Substitutions in a minibinder against uncultured bacterium extrachromosomal DNA RGI00528

Our target is the protein listed as uncultured bacterium extrachromosomal DNA RGI00528, or possibly one domain of it.

Target sequence: MKMEFIFDEEKLKQEGYTADACLNVIRKHFAKFNSPTIRETRQGFFEGAENDRGAFGSTTFLPHTKWFLKVIKEWYWYVDEGDGEGEQKEDGLKAFYEVKTGVY

Starting binder sequence: SERDKKDLEELLRLLNSEEVKRRMKDPSDSVLERIENMKGVIRKMLKDGPRTKEQKERFKRLMHLFRLVLAFIRSVKAKGGKLDFNMDPNSD

Folding the sequences together gives this model.
């Protein structure tokens, strides 16, 4: 499974953050979850094994924090459900807003 | 699919359970509201199958989300820990 975080540089500046500072929150979170198989293969792009789904799943609550929605530009999940469709890309922000508005 | 229904029913059961309530570490009003919104959406998905192309895309996207949330809860339960939602970028 993979997860990608793309921050809005202008909004980061407005909030007084850097992309690296925000990514350090996520890096610390994965370390706290004890998920040593998750690797950041490039800035803001995390790759993990099947047993890392729980750690990635915990990040789906990032939009409830005071900062995430203020600075995030794009958020993608790359998931293989083992259903023969292979790895599929999902829009994490779209999923969040669909839950928030109750749209189905 | 039957797999989708089974996973949705399990997550709804877990989100309503006293065990999961007990494992939440200092949940904010925002987190609690999100959990209630998830339950509402799960109930709609269980009641009504997707009909339009757009509804099928949303169903699939939400299934990915809900399977991730399910994996999160299961992982925390297996470790005997807490569902900790505190993720603050500033540390002094």
């Amino acid at each position: 499974m993979k997860m990608e975080f793309i921050f809005d540089e202008e909004k980061l500046k407005q909030e007084g953050y850097t992309a690296d500072a925000c990514l350090n929150v996520i890096r610390k979170h994965f370390a706290k979850f004890n998920s040593p198989t998750i690797r950041e293969t490039r800035q803001g792009f995390f790759e993990g094994a099947e047993n890392d789904r729980g750690a990635f799943g915990s990040t789906t609550f990032l939009p409830h924090t005071k900062w995430f929605l203020k600075v995030i530009k794009e958020w993608y999940w790359y998931v293989d459900e083992g259903d023969g469709e292979g790895e599929q890309k999902e829009d994490g922000l779209k999923a969040f807003y669909e839950v928030k508005t109750g749209v189905y | 699919s039957e797999r989708d229904k089974k996973d949705l029913e399990e997550l709804l059961r877990l989100l309503n359970s006293e065990e999961v309530k007990r494992r939440m570490k200092d949940p904010s009003d925002s987190v609690l509201e999100r959990i209630e919104n998830m339950k509402g959406v799960i109930r709609k998905m269980l009641k009504d199958g997707p009909r339009t192309k757009e509804q099928k895309e949303r169903f699939k996207r939400l299934m990915h989300l809900f399977r991730l949330v399910l994996a999160f809860i299961r992982s925390v339960k297996a470790k005997g820990g807490k569902l900790d939602f505190n993720m603050d970028p500033n540390s002094d």

Every structure and binding effect I describe is a computed prediction, and none comes from a measurement.

1. We begin with R to I at position 67, in the binder's fourth helix. Against the target, this mutant is predicted to perform on par with the reference, meaning our best design so far, here the starting one. Arginine only grazes target E81, while isoleucine rests against it. Elsewhere, binder H64 loses its hydrogen bond to E81, and binder F66 and L68 part from target V99 and G57, respectively. The gain and losses may offset each other, and we keep R67.

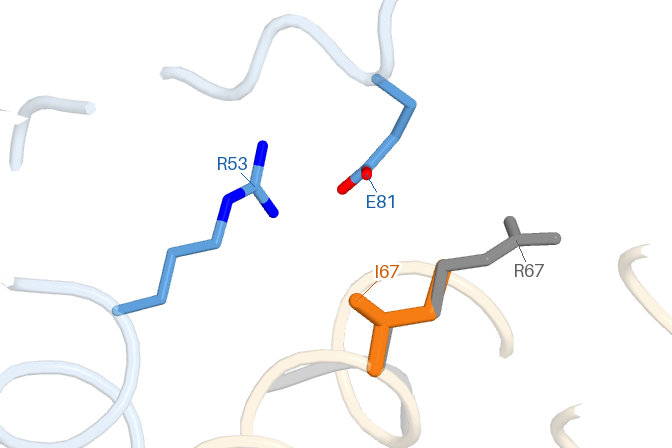
R to I at position 67, with the old side chain in gray, the new one in orange, and target R53 and E81 in blue. Dashes in these pictures mark polar contacts in a single prediction; the text counts only contacts that most of the models share.

2. Next is K to T at position 60, in the same helix. If I had to sum up the prediction in a word, it'd be neutral. The long lysine lies against target Q88, whereas the shorter threonine scarcely reaches Q88 or E90. I infer that the lysine's packing contributes little. The reference stays as it is.

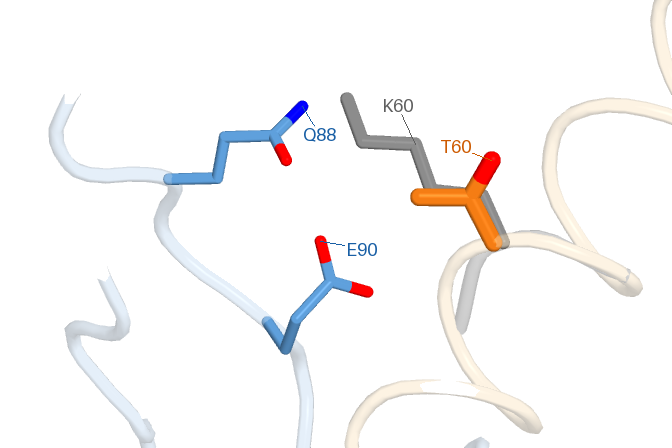
K to T at position 60, beside target Q88 and E90.

3. Now take D to Q at position 48, in a binder loop. In the model, this mutant looks like neither a better nor a worse binder than the reference. Both residues hydrogen-bond to target Y104 through their backbone, so a longer, uncharged side chain can leave that bond intact. Binder K25 also comes near the similarly charged target K32, at no evident cost. We keep D48.

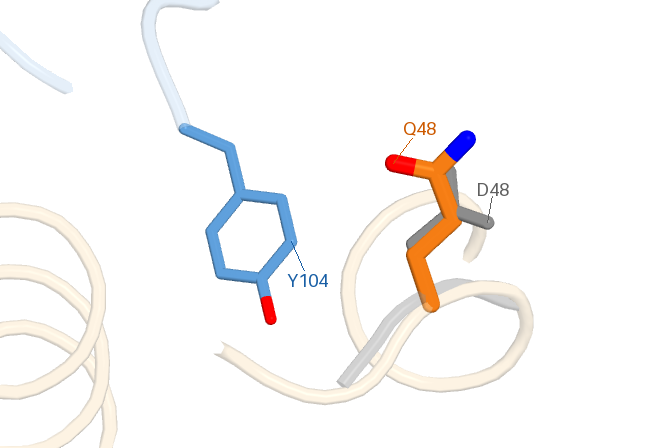
D to Q at position 48, beside target Y104.

4. The next mutant has D to N at position 48. Its predicted performance against the target matches the reference. Asparagine keeps roughly the shape of aspartate while removing the charge, and the backbone hydrogen bond to target Y104 persists. Together with glutamine, this suggests that the negative charge is dispensable. The reference is unchanged.

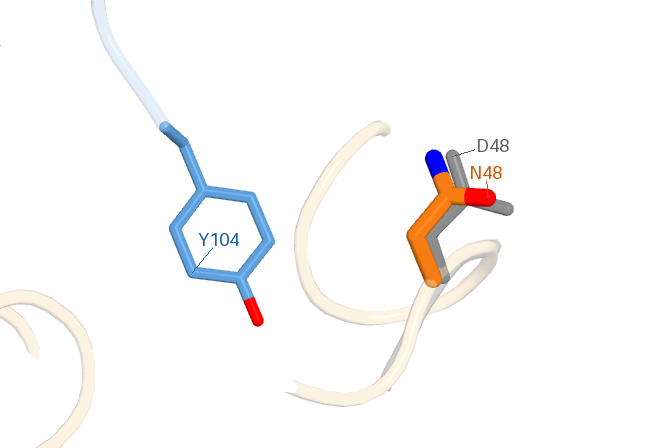
D to N at position 48, with target Y104.

5. In the binder's third helix, we have M to I at position 38. In a word, the computed effect is neutral. Flexible methionine reaches the ring of target F61, while the shorter, branched isoleucine only brushes F61 and V99. Binder V31, V69 and F72, among others, also cover that ring, which may be why the looser contact is tolerated. We keep M38.

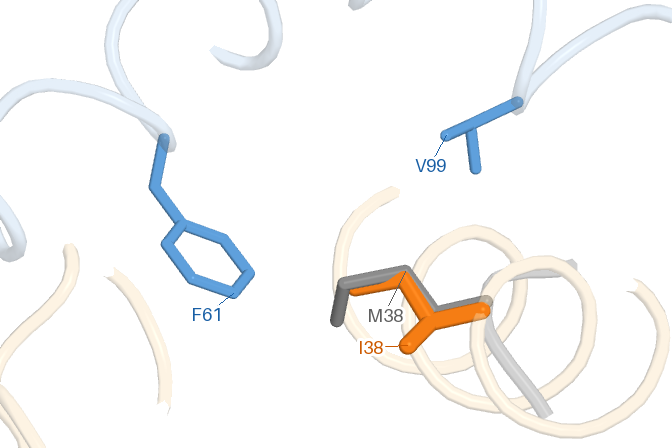
M to I at position 38, near target F61 and V99.

6. Back in the fourth helix, consider L to R at position 65. This mutant looks like a worse binder than the reference in the prediction. Leucine nestles against target T60, W77 and A95. Arginine still meets W77 and A95, and hydrogen-bonds to the backbone of T60. Some contacts form elsewhere, but binder R34 and V69 stop packing against target F61, and binder L68 leaves target G57. My reading is that a long, charged side chain suits this largely nonpolar patch poorly and unsettles its neighbours. L65 stays.

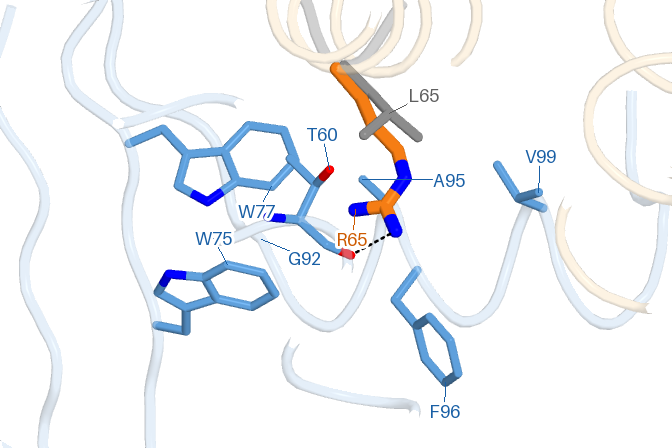
L to R at position 65, among target residues including T60, W77, A95 and V99.

7. Further along that helix comes A to N at position 71. Against the target, the mutant is expected to do about as well as the reference. Alanine sits against target R53, and so does asparagine. The added amide could form hydrogen bonds but finds none with the target, which may explain why it brings no benefit. We keep the alanine.

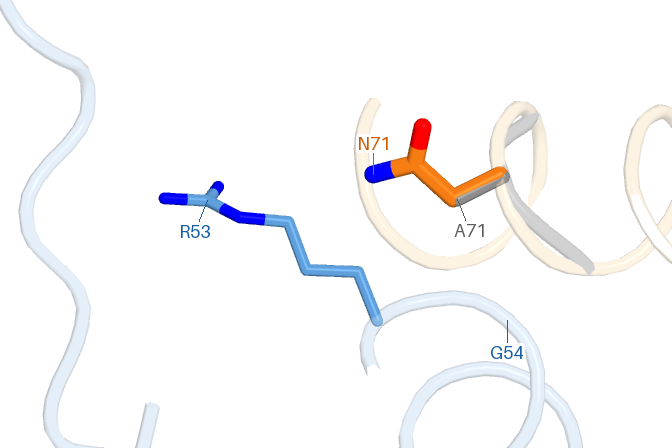
A to N at position 71, beside target R53 and G54.

8. We turn to G to A at position 49, in a binder loop. My one-word summary of this prediction is neutral. Either residue makes only glancing contact with target Y104. Alanine adds a methyl group and restricts the backbone, but neither change appears to matter here. The reference keeps its glycine.

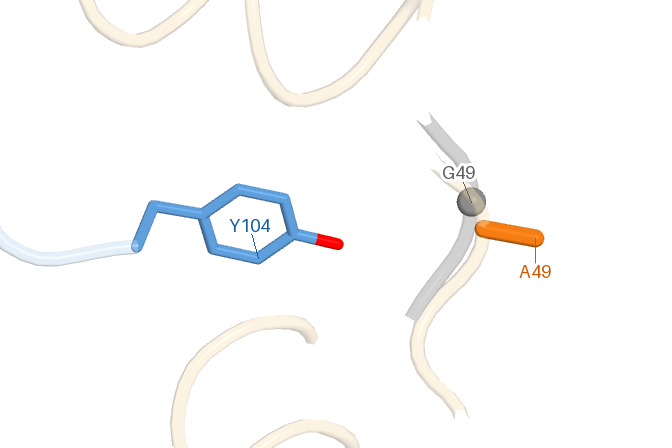
G to A at position 49, near target Y104.

9. Now comes L to F at position 68, in the fourth helix. As modelled, this mutant seems to bind neither better nor worse than the reference. Leucine touches target M1, G57, T60 and W77. The larger ring keeps these and extends to target M3, R53, F56 and V79. Binder H64 also meets V79, and binder D92 forms a salt bridge with target K28. The contacts don't explain why all this yields no advantage. We stay with L68.

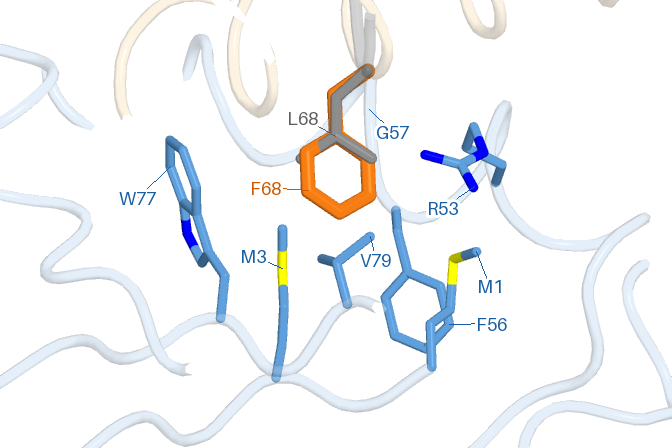
L to F at position 68, among target M1, M3, R53, F56, G57, W77 and V79.

10. In the loop near the binder's C terminus, we have P to F at position 89. Against the target, this mutant is predicted to perform better than the reference. Proline lies against target Y17, V25 and W67, and phenylalanine holds on to these while also reaching A21 and C22. Next door, binder D88 gains a hydrogen bond to the backbone of target K66. The aromatic ring probably fills this hydrophobic site more completely, and removing proline's constraint may help the loop settle. This mutant becomes the reference.

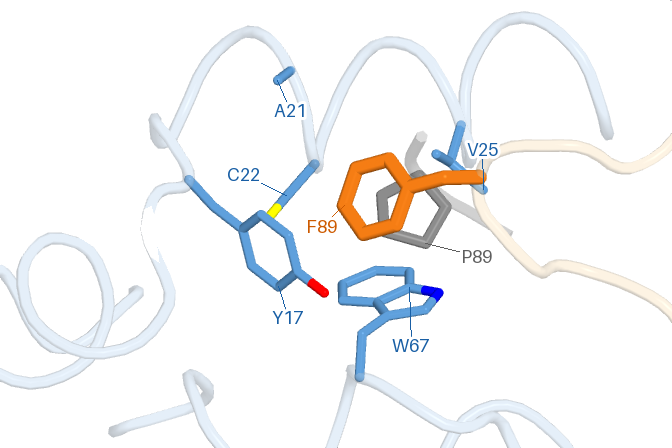
P to F at position 89, among target Y17, A21, C22, V25 and W67.

11. With F89 in place, we take V to T at position 41, in the third helix. If I give the computed result one word, it's neutral. Valine contacts target G102, while threonine, similar in shape but polar, just skims V99 and Y104. Binder K44 and L62 come to rest on target Y104, and binder F66 loses target V99. These small rearrangements may balance out, and we keep V41.

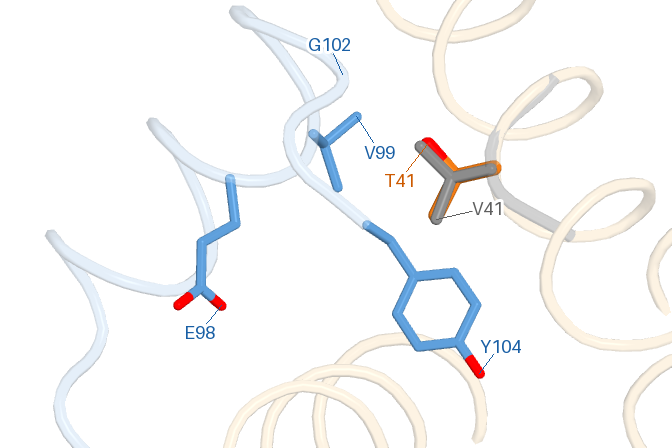
V to T at position 41, near target E98, V99, G102 and Y104.

12. We return to D to N at position 48, this time in the design carrying F89. The mutant looks no stronger and no weaker than the reference in predicted binding. Its backbone hydrogen bond to target Y104 again survives, apparently indifferent to the side chain's charge. Binder R61 loses its salt bridge with target E90 without an evident penalty. The reference keeps D48.

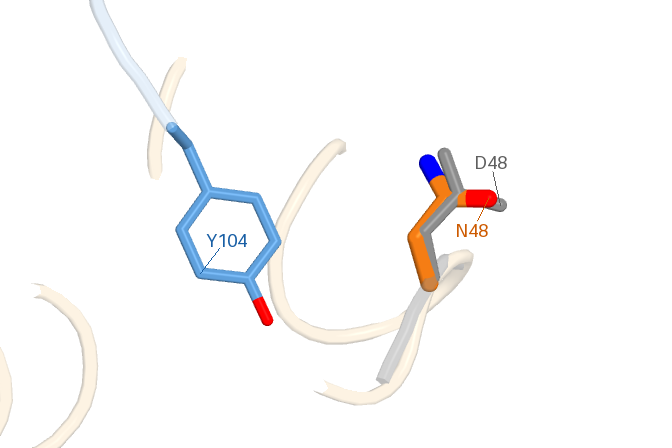
D to N at position 48, shown with target Y104.

13. Next is R to Y at position 61, in the fourth helix. Against the target, this mutant is computed to perform worse than the reference. Arginine lies along target E90, K94 and A95 and forms salt bridges with E90 and E98, despite the nearby positive charge of K94. Tyrosine contacts K94, A95 and E98 and hydrogen-bonds to E98, but cannot form salt bridges. Binder R58 picks up a bridge to E98, while binder L68 loses target G57. Since losing the E90 bridge is tolerated in the previous mutant, I suspect the cost comes from removing the positive charge between these glutamates altogether. We keep R61.

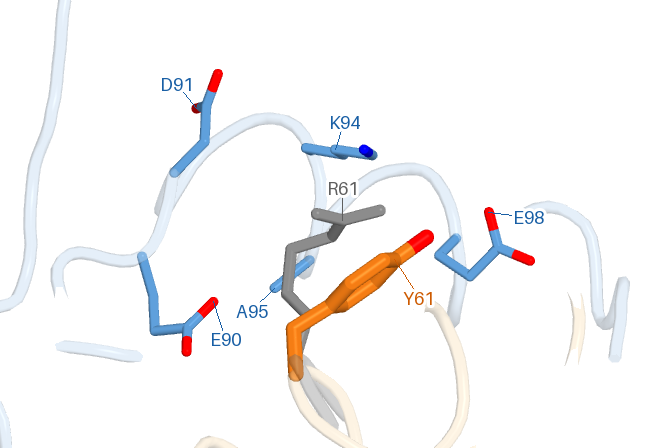
R to Y at position 61, with target E90, D91, K94, A95 and E98.

14. One helical turn along, we have L to F at position 65. In a word, the prediction is worse. Like leucine, phenylalanine meets target T60 and W77, but it trades A95 for V99. Binder F66 loses V99, binder S30 leaves target H64, and the bridge from binder R61 to target E90 breaks. Gains elsewhere, including a salt bridge from binder R3 to target E81, apparently don't compensate. With arginine also unfavorable here, I infer that the site prefers leucine's size and shape, and that being hydrophobic is not enough. L65 remains.

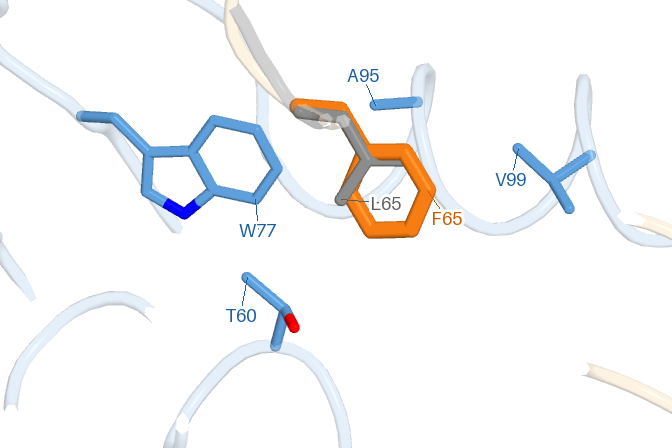
L to F at position 65, among target T60, W77, A95 and V99.

15. In the third helix, consider R to Y at position 34. In the model, this mutant looks like a better binder than the reference. Arginine hydrogen-bonds to the backbone of target T60 and leans on target F61 and H64. Tyrosine gives up that bond, keeps the packing, and adds target F96 and V99. Binder N37 gains a hydrogen bond to the backbone of target K100, and binder K44 meets target Y104, though binder S30 no longer packs against target H64. A ring plausibly suits this aromatic, largely nonpolar surface better than a charged chain. We carry Y34 forward alongside F89.

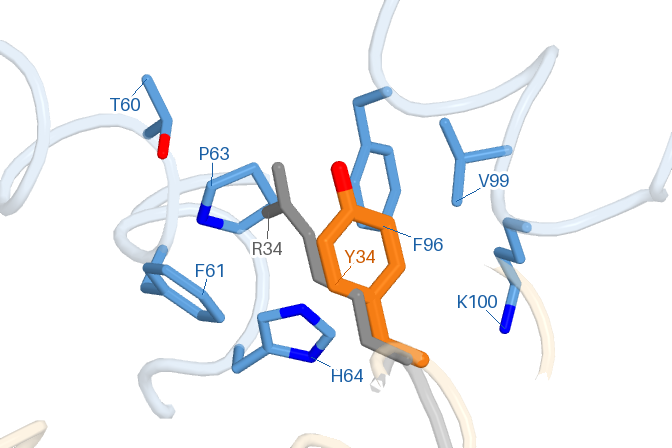
R to Y at position 34, among target residues including T60, F61, H64, F96 and V99.

16. From that reference, we take K to R at position 79, in the fourth helix. Against the target, the mutant is predicted to come out level with the reference. Both side chains hydrogen-bond to the backbone of target F33, and arginine also rests against that residue. Either long, positive donor seems able to do the job, so the extra packing may matter little. We keep K79.

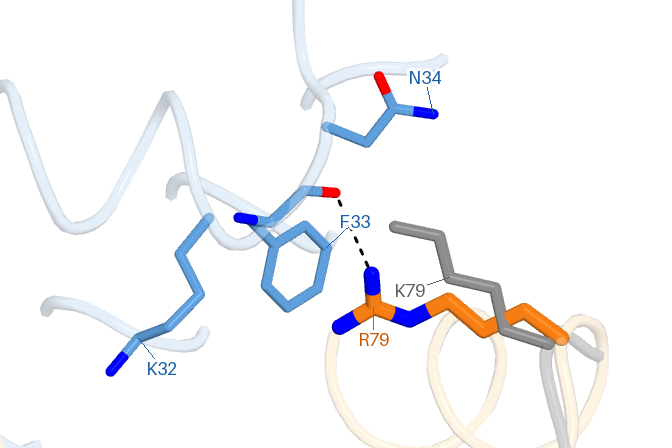
K to R at position 79, beside target K32, F33 and N34.

17. In the same helix, we have L to M at position 68. Summed up in a word, the expected effect is neutral. Methionine touches the same target residues as leucine: M1, G57, T60 and W77. Binder H64 gains contact with target V79 and a hydrogen bond to target E90, binder F72 reaches target G54, and binder R61 loses its bridge to E90. Taken with phenylalanine, this suggests a site that accepts hydrophobic side chains of several shapes. We keep L68.

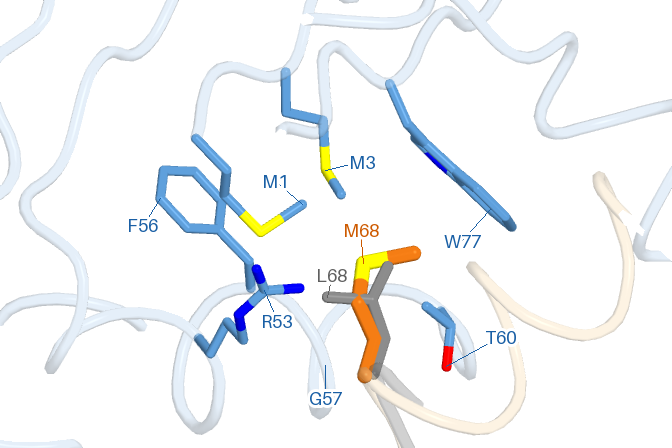
L to M at position 68, among target M1, M3, R53, F56, G57, T60 and W77.

The best design overall carries two substitutions, P to F at position 89 and R to Y at position 34. It is predicted to bind better than the starting design, and its interface is modelled with confidence.

Final binder sequence: SERDKKDLEELLRLLNSEEVKRRMKDPSDSVLEYIENMKGVIRKMLKDGPRTKEQKERFKRLMHLFRLVLAFIRSVKAKGGKLDFNMDFNSD

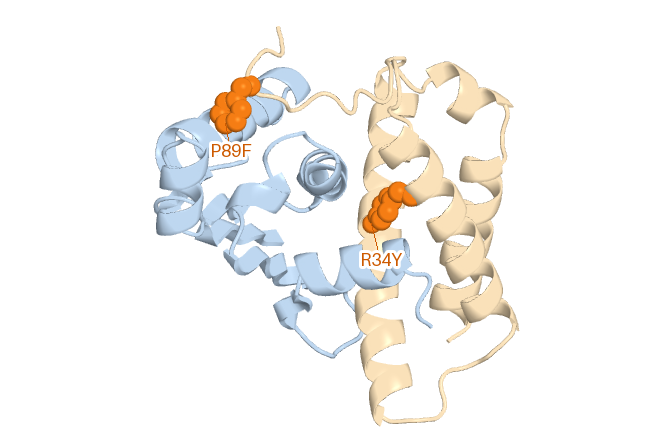
The whole final complex, with the target in pale blue, the binder in pale orange, and the substituted side chains Y34 and F89 as orange spheres.

So what does this target want from a binder? The predictions favor aromatic side chains at two largely nonpolar patches. One is phenylalanine at binder position 89, against target Y17, A21, C22, V25 and W67. The other is tyrosine at binder position 34, against target F61, H64, F96 and V99. In the binder's fourth helix, they favor keeping leucine at 65, beside target T60, W77 and A95, and positively charged arginine at 61, between target E90 and E98. Binder F72 and M87 also pack broadly around target F61, although no mutant tests them.

Other binder positions are more forgiving in the predictions. Position 68 takes leucine, methionine or phenylalanine, position 79 takes lysine or arginine, and position 48, which bonds through its backbone, takes aspartate, asparagine or glutamine. The substitutions tried at 38, 41, 49, 60, 67 and 71 make little difference.

The predictions argue against arginine or phenylalanine at 65, and against trading the charge at 61 for tyrosine. They also caution against adding bulk simply to touch more of the target: the same phenylalanine ring is favored at 89, neutral at 68 and disfavored at 65.